# Mutating a minibinder against a Tenacibaculum DUF6438 protein

The surface that this binder covers is a patch of β-strands and neighbouring loops on a DUF6438 domain-containing protein from Tenacibaculum, where aromatic and aliphatic side chains lie among charged ones. The binder has 63 residues and meets the patch mainly with helices 1 and 3. All structures and outcomes here are computed, with each change in binding reflecting how a model rates the variant's predicted interface rather than any measurement.

Target sequence: MKHIVLVLIAIALTSCSSSKNIKEDALLYFGKTQCLGKCPVFDMYLFEDGKVLYEGFKNVTLLGKHESKITTEEIKDIKQRLEKIDFSAKEKLTRDIPNTVLKFKGKKLIAQNNEEIKDLLILLEKIKL

Starting binder: PSPEEAERILFELRNALVEEPDVSDATRARLRRMLRYARELPGDDIDELFRRLYESVKDRLDQ

This is the structural model for those sequences.
């Protein structure tokens, strides 16, 4: 029994240590994907400690990689808003409107005109980079 | 094949991987072949935007 427990602990630690991508530890992924129009295309990762990693690819005012940090109170507000979102919501997507992608706690939302998340998106878009 | 086609393919790959990251091993292998093709189209004359987009797609496929 002791040797089986030790092996299971080692396997769990190895599995955790195999994840080398800091972006997997993000509280939130917020991004936009390419559309048929002039859509902004970027990645944003927000972390529990308020760290923000951003990369802009197309049709954005800020191209390339940038980092910033937001306050603990801002993280708390964003996290509380994220907890209230219905990530199972579905909407009919069109190809000429930007897709917004949110990933939070293993859940994914793809949206174009979701009124529930509008205020959250305004907060995220106002983050200084 | 043109640099514009390569860039379009990279954005299509990014769209797929951002919106649907959990793909089968067979699909992932096909996407890797598409990534190699997209990189070969412009040859060695690529700009910084293309390089960063390529690296972003490659990183997602390697996860």

Mutations are always in the binder, and each trial is made from the running best and compared with it.

1. What does F11D/S56E/R60N do to the starting design? F11 in helix 1 rests against target Q34, V41, F57 and K58. In helix 3, S56 touches target F57, while R60 pairs with target D43 and hydrogen-bonds to Y45. The trial is predicted to diminish binding sharply, and no reliable pose emerges. Losing an aromatic ring and a salt bridge, while adding acid near target D43, could each contribute.

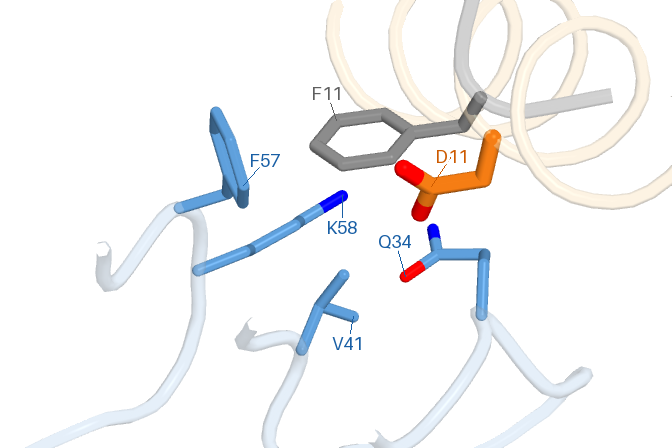
F11D beside target Q34, V41, F57 and K58, with the old side chain gray, the new one orange and target residues blue. Throughout, dashed lines are the polar contacts of just the one model drawn; the description keeps to bonds found in a majority of the models.

2. How does F11Y/L49N/L53I fare? It alters the same ring, along with two helix 3 leucines that touch target F57. The variant is predicted to boost binding and becomes the running best. Y11 keeps the ring's contacts and adds a hydrogen bond to the target F57 backbone. I53 stays against F57, N49 only grazes target L63, and binder R52 now lies on target E55, F57 and G64. A better fit around F57 may explain the gain, though no single mutation can be credited.

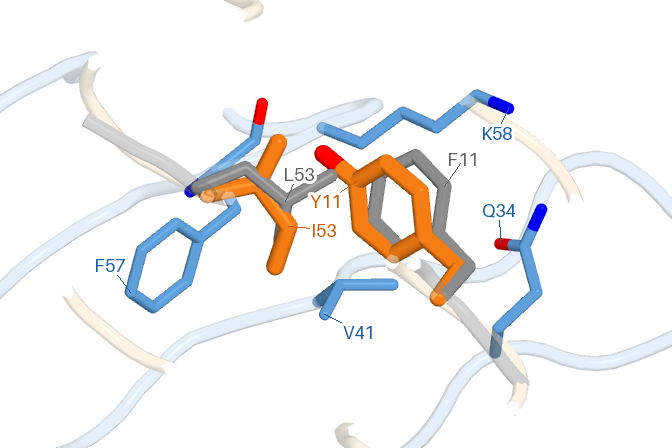
F11Y and L53I with target Q34, V41, F57 and K58.

3. What follows from E7S/Y11L/R51H? E7 in helix 1 forms a salt bridge with target K58, Y11 lies over target V41 and F57, and R51 in helix 3 has no lasting contact. This variant scores below the running best. The salt bridge disappears, and L11 touches only target Q34, suggesting that leucine cannot cover the surface a flat ring does.

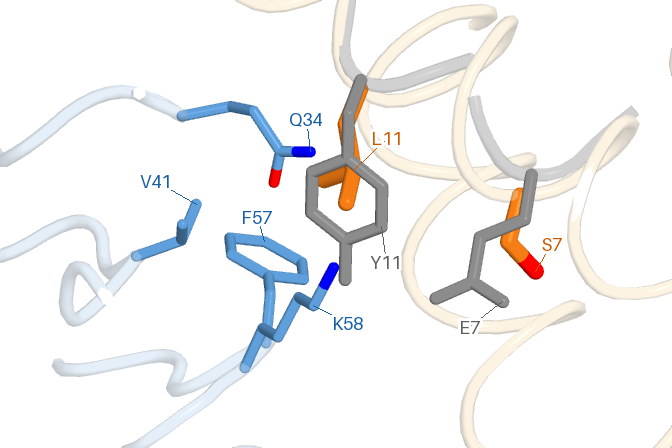
Y11L and E7S with target Q34, V41, F57 and K58.

4. What is the effect of L17W/N49I/R52A? L17 in helix 1 brushes target K103, N49 brushes target L63, and R52 spans target E55, F57 and G64. The combination is predicted to be strongly deleterious, leaving the binder's placement uncertain. Alanine lacks arginine's reach, and tryptophan may crowd position 17.

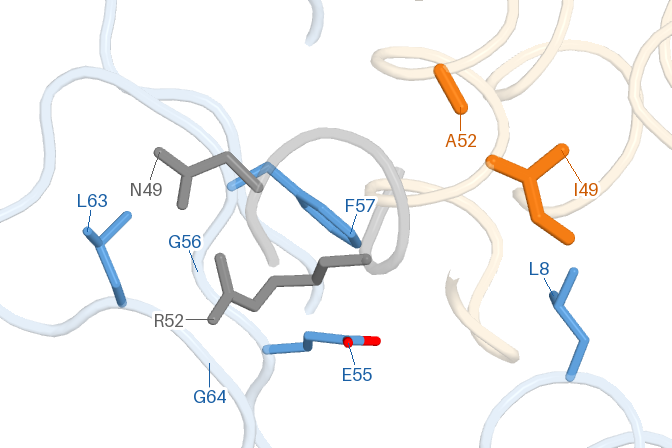
R52A and N49I near target E55, F57, L63 and G64.

5. Where does P21Q/E55P/D59N lead? P21, in the loop after helix 1, skims target K103 and K108, while binder E55 and D59 in helix 3 make no regular contact. The result is inferior by the score. Q21 gains a hydrogen bond to the target G106 backbone and leans on K108, but binder R52 leaves target E55. Proline may distort helix 3 enough to outweigh the added contacts.

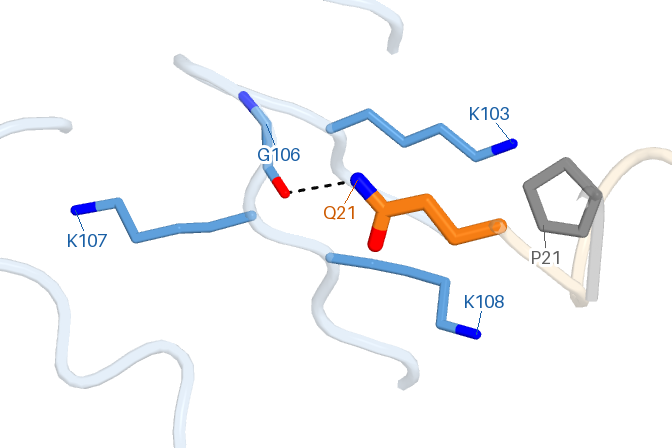
P21Q with target K103, G106, K107 and K108.

6. How does the complex respond to N15R/P21D/D44N? N15 in helix 1 sits against target T33 and Q34 and hydrogen-bonds to the Q34 backbone. P21 skims the two target lysines, and loop residue D44 has no steady partner. The mutations are predicted to destabilize the complex. D21 gains a salt bridge with target K108, but R15 retains only the T33 contact. A short polar side chain probably suits this target loop better.

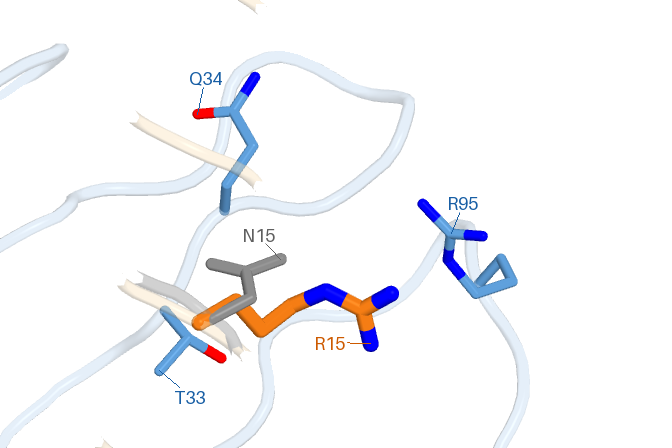
N15R with target T33, Q34 and R95.

7. What happens with L17Q/E19L/N49W? L17 and N49 contact the target only lightly, whereas E19 in helix 1 hydrogen-bonds to target T33 and N99 and touches I110. The variant scores far below the running best and has no dependable pose. Leucine cannot make those side-chain bonds, though a polar residue at 17 or a bulky one at 49 could also disturb the binder's own packing.

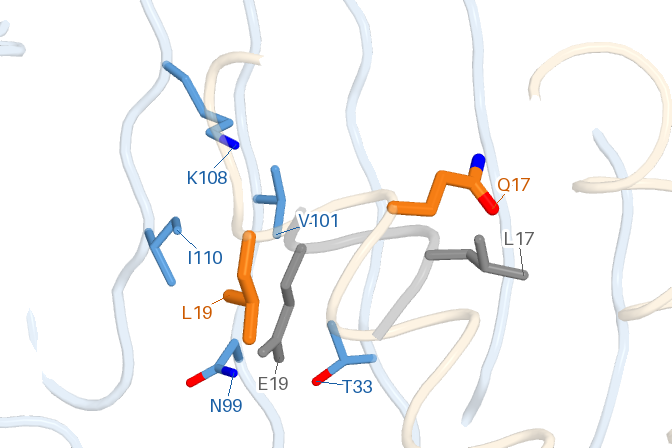
E19L and L17Q near target T33, N99, V101, K108 and I110.

8. What about E7R/R51E/Y54I? Of the three original residues, only E7 holds the target, through K58; the others are in helix 3. The trial is predicted to diminish binding. None of the new side chains makes a steady contact, although binder E55 picks up a salt bridge with target K65. Replacing an attraction to target K58 with a like charge is a plausible cost.

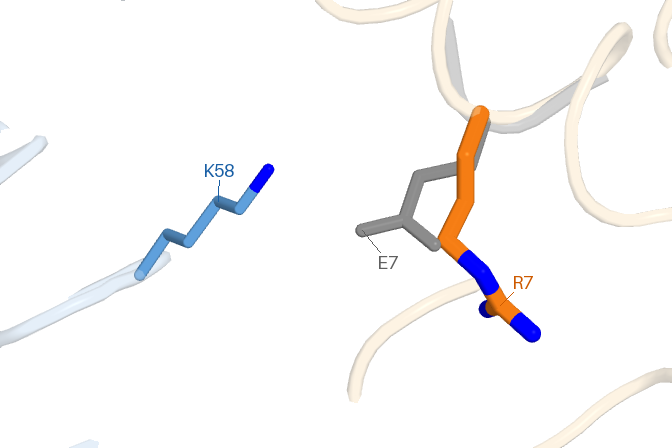
E7R beside target K58.

9. How does L17I/I46A/R52I compare? L17 grazes target K103, loop residue I46 has no lasting target contact, and R52 lies across target E55, F57 and G64. This set is predicted to destabilize the complex severely, with no trustworthy pose. As in trial 4, positions 17 and 52 change together, so lost arginine contacts cannot be separated from possible damage to the fold.

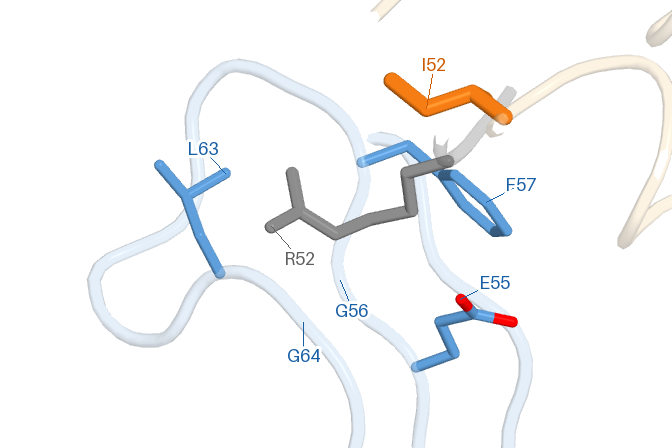
R52I near target E55, G56, F57, L63 and G64.

10. What comes of N15D/E19M/S56N? N15 holds the target T33–Q34 loop, E19 hydrogen-bonds to target T33 and N99, and S56 touches target F57. The variant is superior by the score and becomes the running best. D15 keeps the earlier contacts and adds another hydrogen bond to target Q34. M19 trades its side-chain hydrogen bonds for packing against target T33, N99 and I110. N56 hydrogen-bonds to target D43 while staying on F57, and binder P21 settles against target K103. Added polar bonds and methionine's flexible, nonpolar chain may all help.

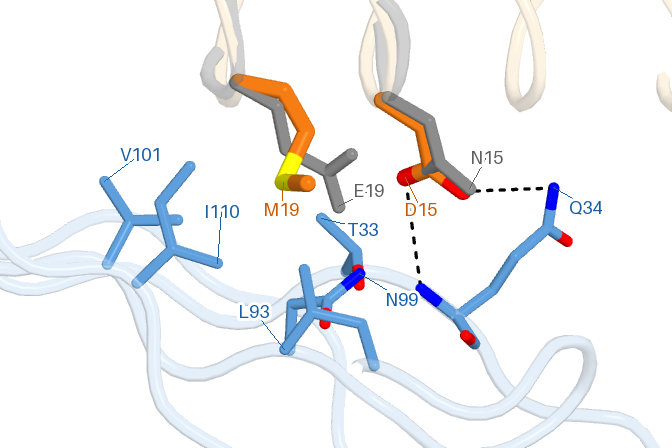
E19M and N15D with target T33, Q34, L93, N99, V101 and I110.

11. What does Y11N/R14V/V18H bring? All three positions are in helix 1. Y11 covers target V41, F57 and K58, R14 pairs with target D43 and hydrogen-bonds to the K32 and F42 backbone, and V18 nestles against target Y29, T33 and V101. Binding is predicted to diminish greatly, and the pose is unresolved. Valine cannot make arginine's bonds, while the other mutations put polar groups on largely nonpolar surfaces.

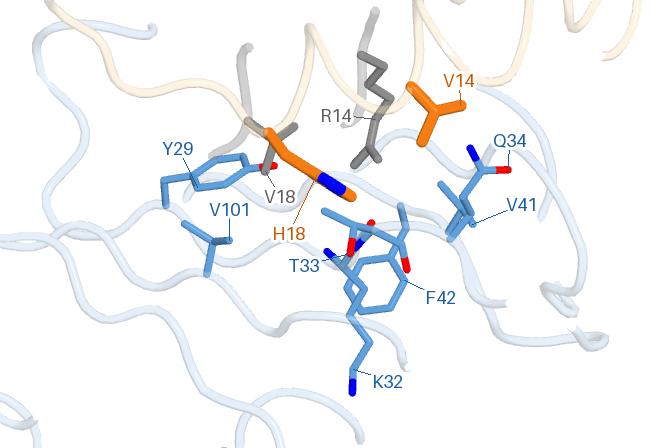
V18H and R14V near target Y29, K32, T33, V41, F42 and V101.

12. What results from R14M/D15L/R52Q? R14 bonds to target D43 and nearby backbone, D15 bonds to target Q34, and R52 now covers target L63 as well as E55, F57 and G64. The variant is much inferior by the score, with no credible placement. Methionine and leucine offer bulk without side-chain hydrogen bonds, which probably suits this polar stretch poorly.

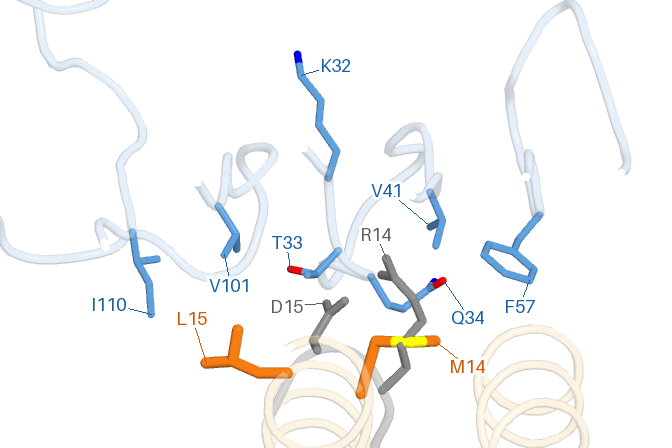
R14M and D15L near target K32, T33, Q34, V41 and F57.

13. How does R14K/D15I/M19N turn out? R14 and D15 make the bonds just described, and M19 lies along target T33, N99 and I110. The trial is predicted to be highly deleterious. K14 keeps the salt bridge to target D43 but loses the backbone bonds. I15 touches only target T33, N19 only target I110, and binder E20 loses its salt bridge with target K108. Charge alone may not replace arginine's multiple hydrogen-bond donors, though the other losses cloud that inference.

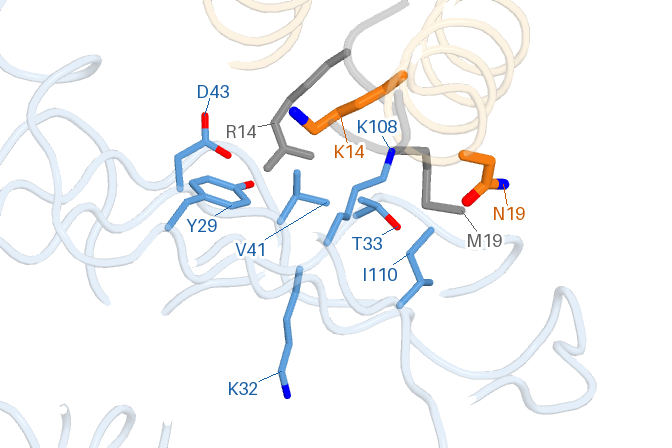
R14K and M19N with target K32, T33, D43, K108 and I110.

14. What is the outcome of V18A/N56L/R60Y? V18 sits among target Y29, T33 and V101, while N56 and R60 both bond to target D43. The variant falls far below the running best in score, and its pose is unreliable. Alanine probably leaves a gap, and target D43 stands to lose both of its helix 3 partners.

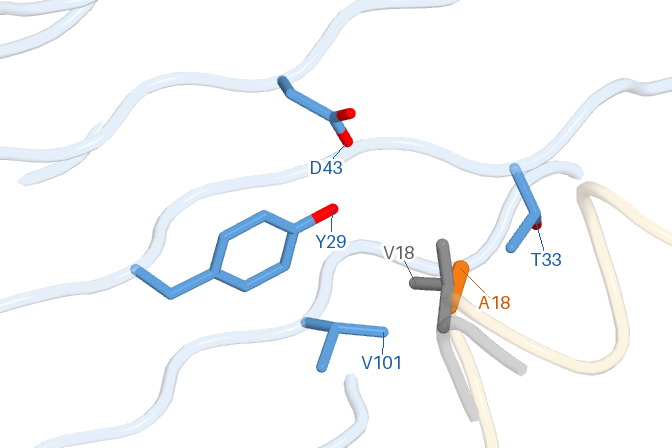
V18A near target Y29, T33, D43 and V101.

15. What changes with Y11W/M19R/N56F? Y11 and N56 both touch target F57, N56 also bonds to target D43, and M19 reaches target I110. The complex is predicted to be greatly destabilized, with no settled pose. Larger rings may crowd target F57, and arginine would bring positive charge toward a region flanked by target lysines.

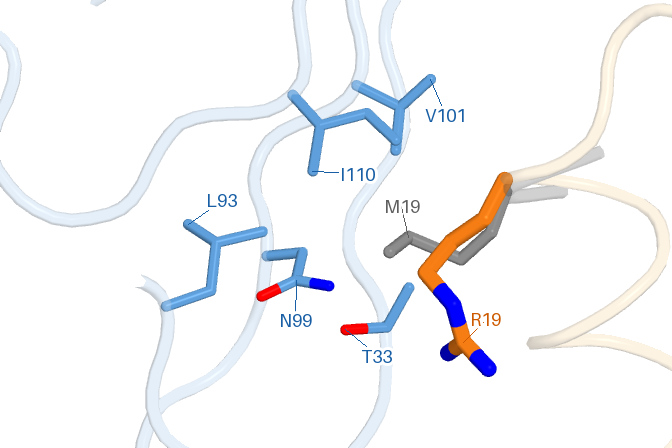
M19R near target T33, L93, N99, V101 and I110.

16. How does Y11I/R14I/N56E perform? All three original residues touch target F57, and R14 and N56 also bond to target D43. The trial is predicted to diminish binding drastically, and the binder cannot be placed with confidence. Removing the ring and the arginine while setting an acid near target D43 probably undermines both packing and charge pairing.

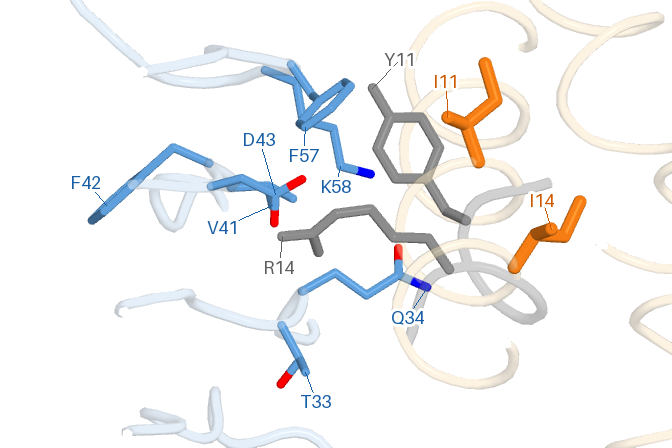
R14I and Y11I near target V41, F42, D43, F57 and K58.

17. What does Y11F/D44R/R51Q do? Y11 lies on target V41, F57 and K58 and hydrogen-bonds to the F57 backbone, while D44 and R51 have no steady target partners. The set is predicted to be about neutral, and the running best is retained. F11 keeps the packing without the hydrogen bond, and binder D15, V18 and P21 each shed a packing contact. The ring therefore seems to matter more than its hydroxyl.

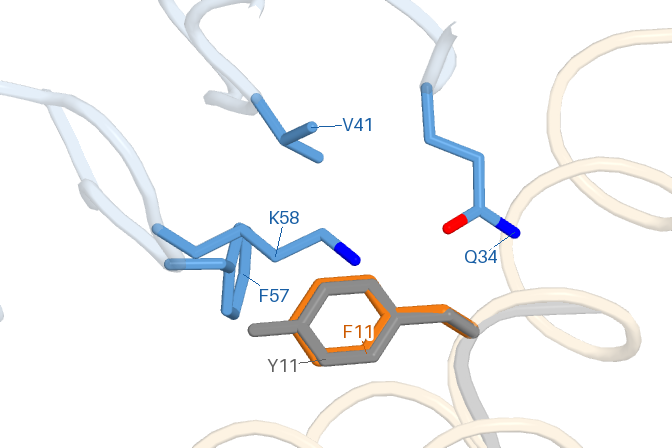
Y11F with target Q34, V41, F57 and K58.

18. What is the result of Y11R/R14L/Q63K? Y11 and R14 both meet target F57, R14 also pairs with target D43, and the binder's terminal Q63 has no regular contact. This variant scores far below the running best and lacks a convincing pose. An arginine at 11 apparently cannot make up for losing both the ring and the bonds of R14, and it may be repelled by target K58.

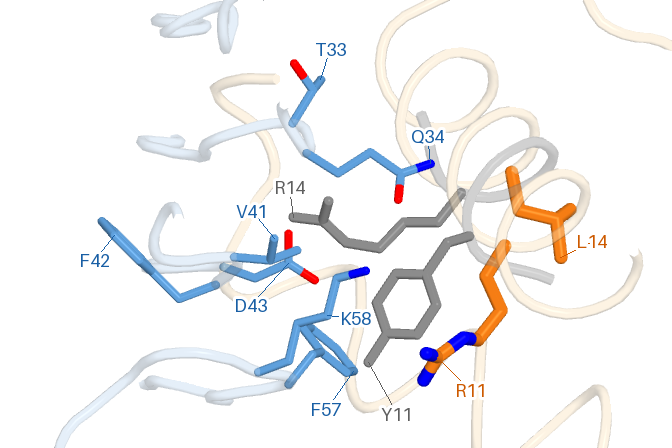
R14L and Y11R near target V41, F42, D43, F57 and K58.

The overall best is the design from trial 10, carrying F11Y/N15D/E19M/L49N/L53I/S56N. It scores far above the starting design, and its interface is predicted with confidence.

Final binder: PSPEEAERILYELRDALVMEPDVSDATRARLRRMLRYARELPGDDIDENFRRIYENVKDRLDQ

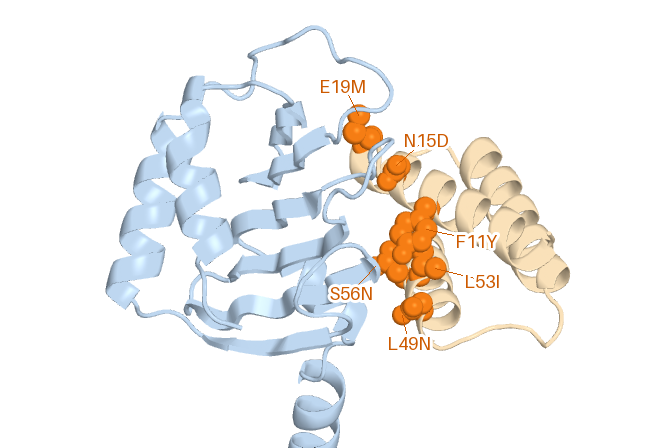
The whole final complex, with the target pale blue, the binder pale orange and side chains that differ from the start shown as orange spheres.

What does this target want from a binder? On helix 1, the predictions favor tyrosine or phenylalanine at 11, over target V41, F57 and K58, and arginine at 14, bonding to target D43 and nearby backbone. They also favor a short polar residue such as aspartate at 15 for target Q34, valine at 18 against target Y29 and V101, and methionine at 19 along target T33, N99 and I110. In the following loop, E20 pairs with target K108 and P21 rests on target K103.

On helix 3, the predictions favor R52 and I53 around target F57, with N56 and R60 bonding to target D43. They disfavor variants that remove the ring at 11, replace R14, R52 or the acid at 7, put bulky or acidic residues at 56, or introduce proline into helix 3. Every variant altering L17 also scores poorly, which its slight target contact does not explain. Because mutations always come in groups, these preferences are inferences from recurring patterns.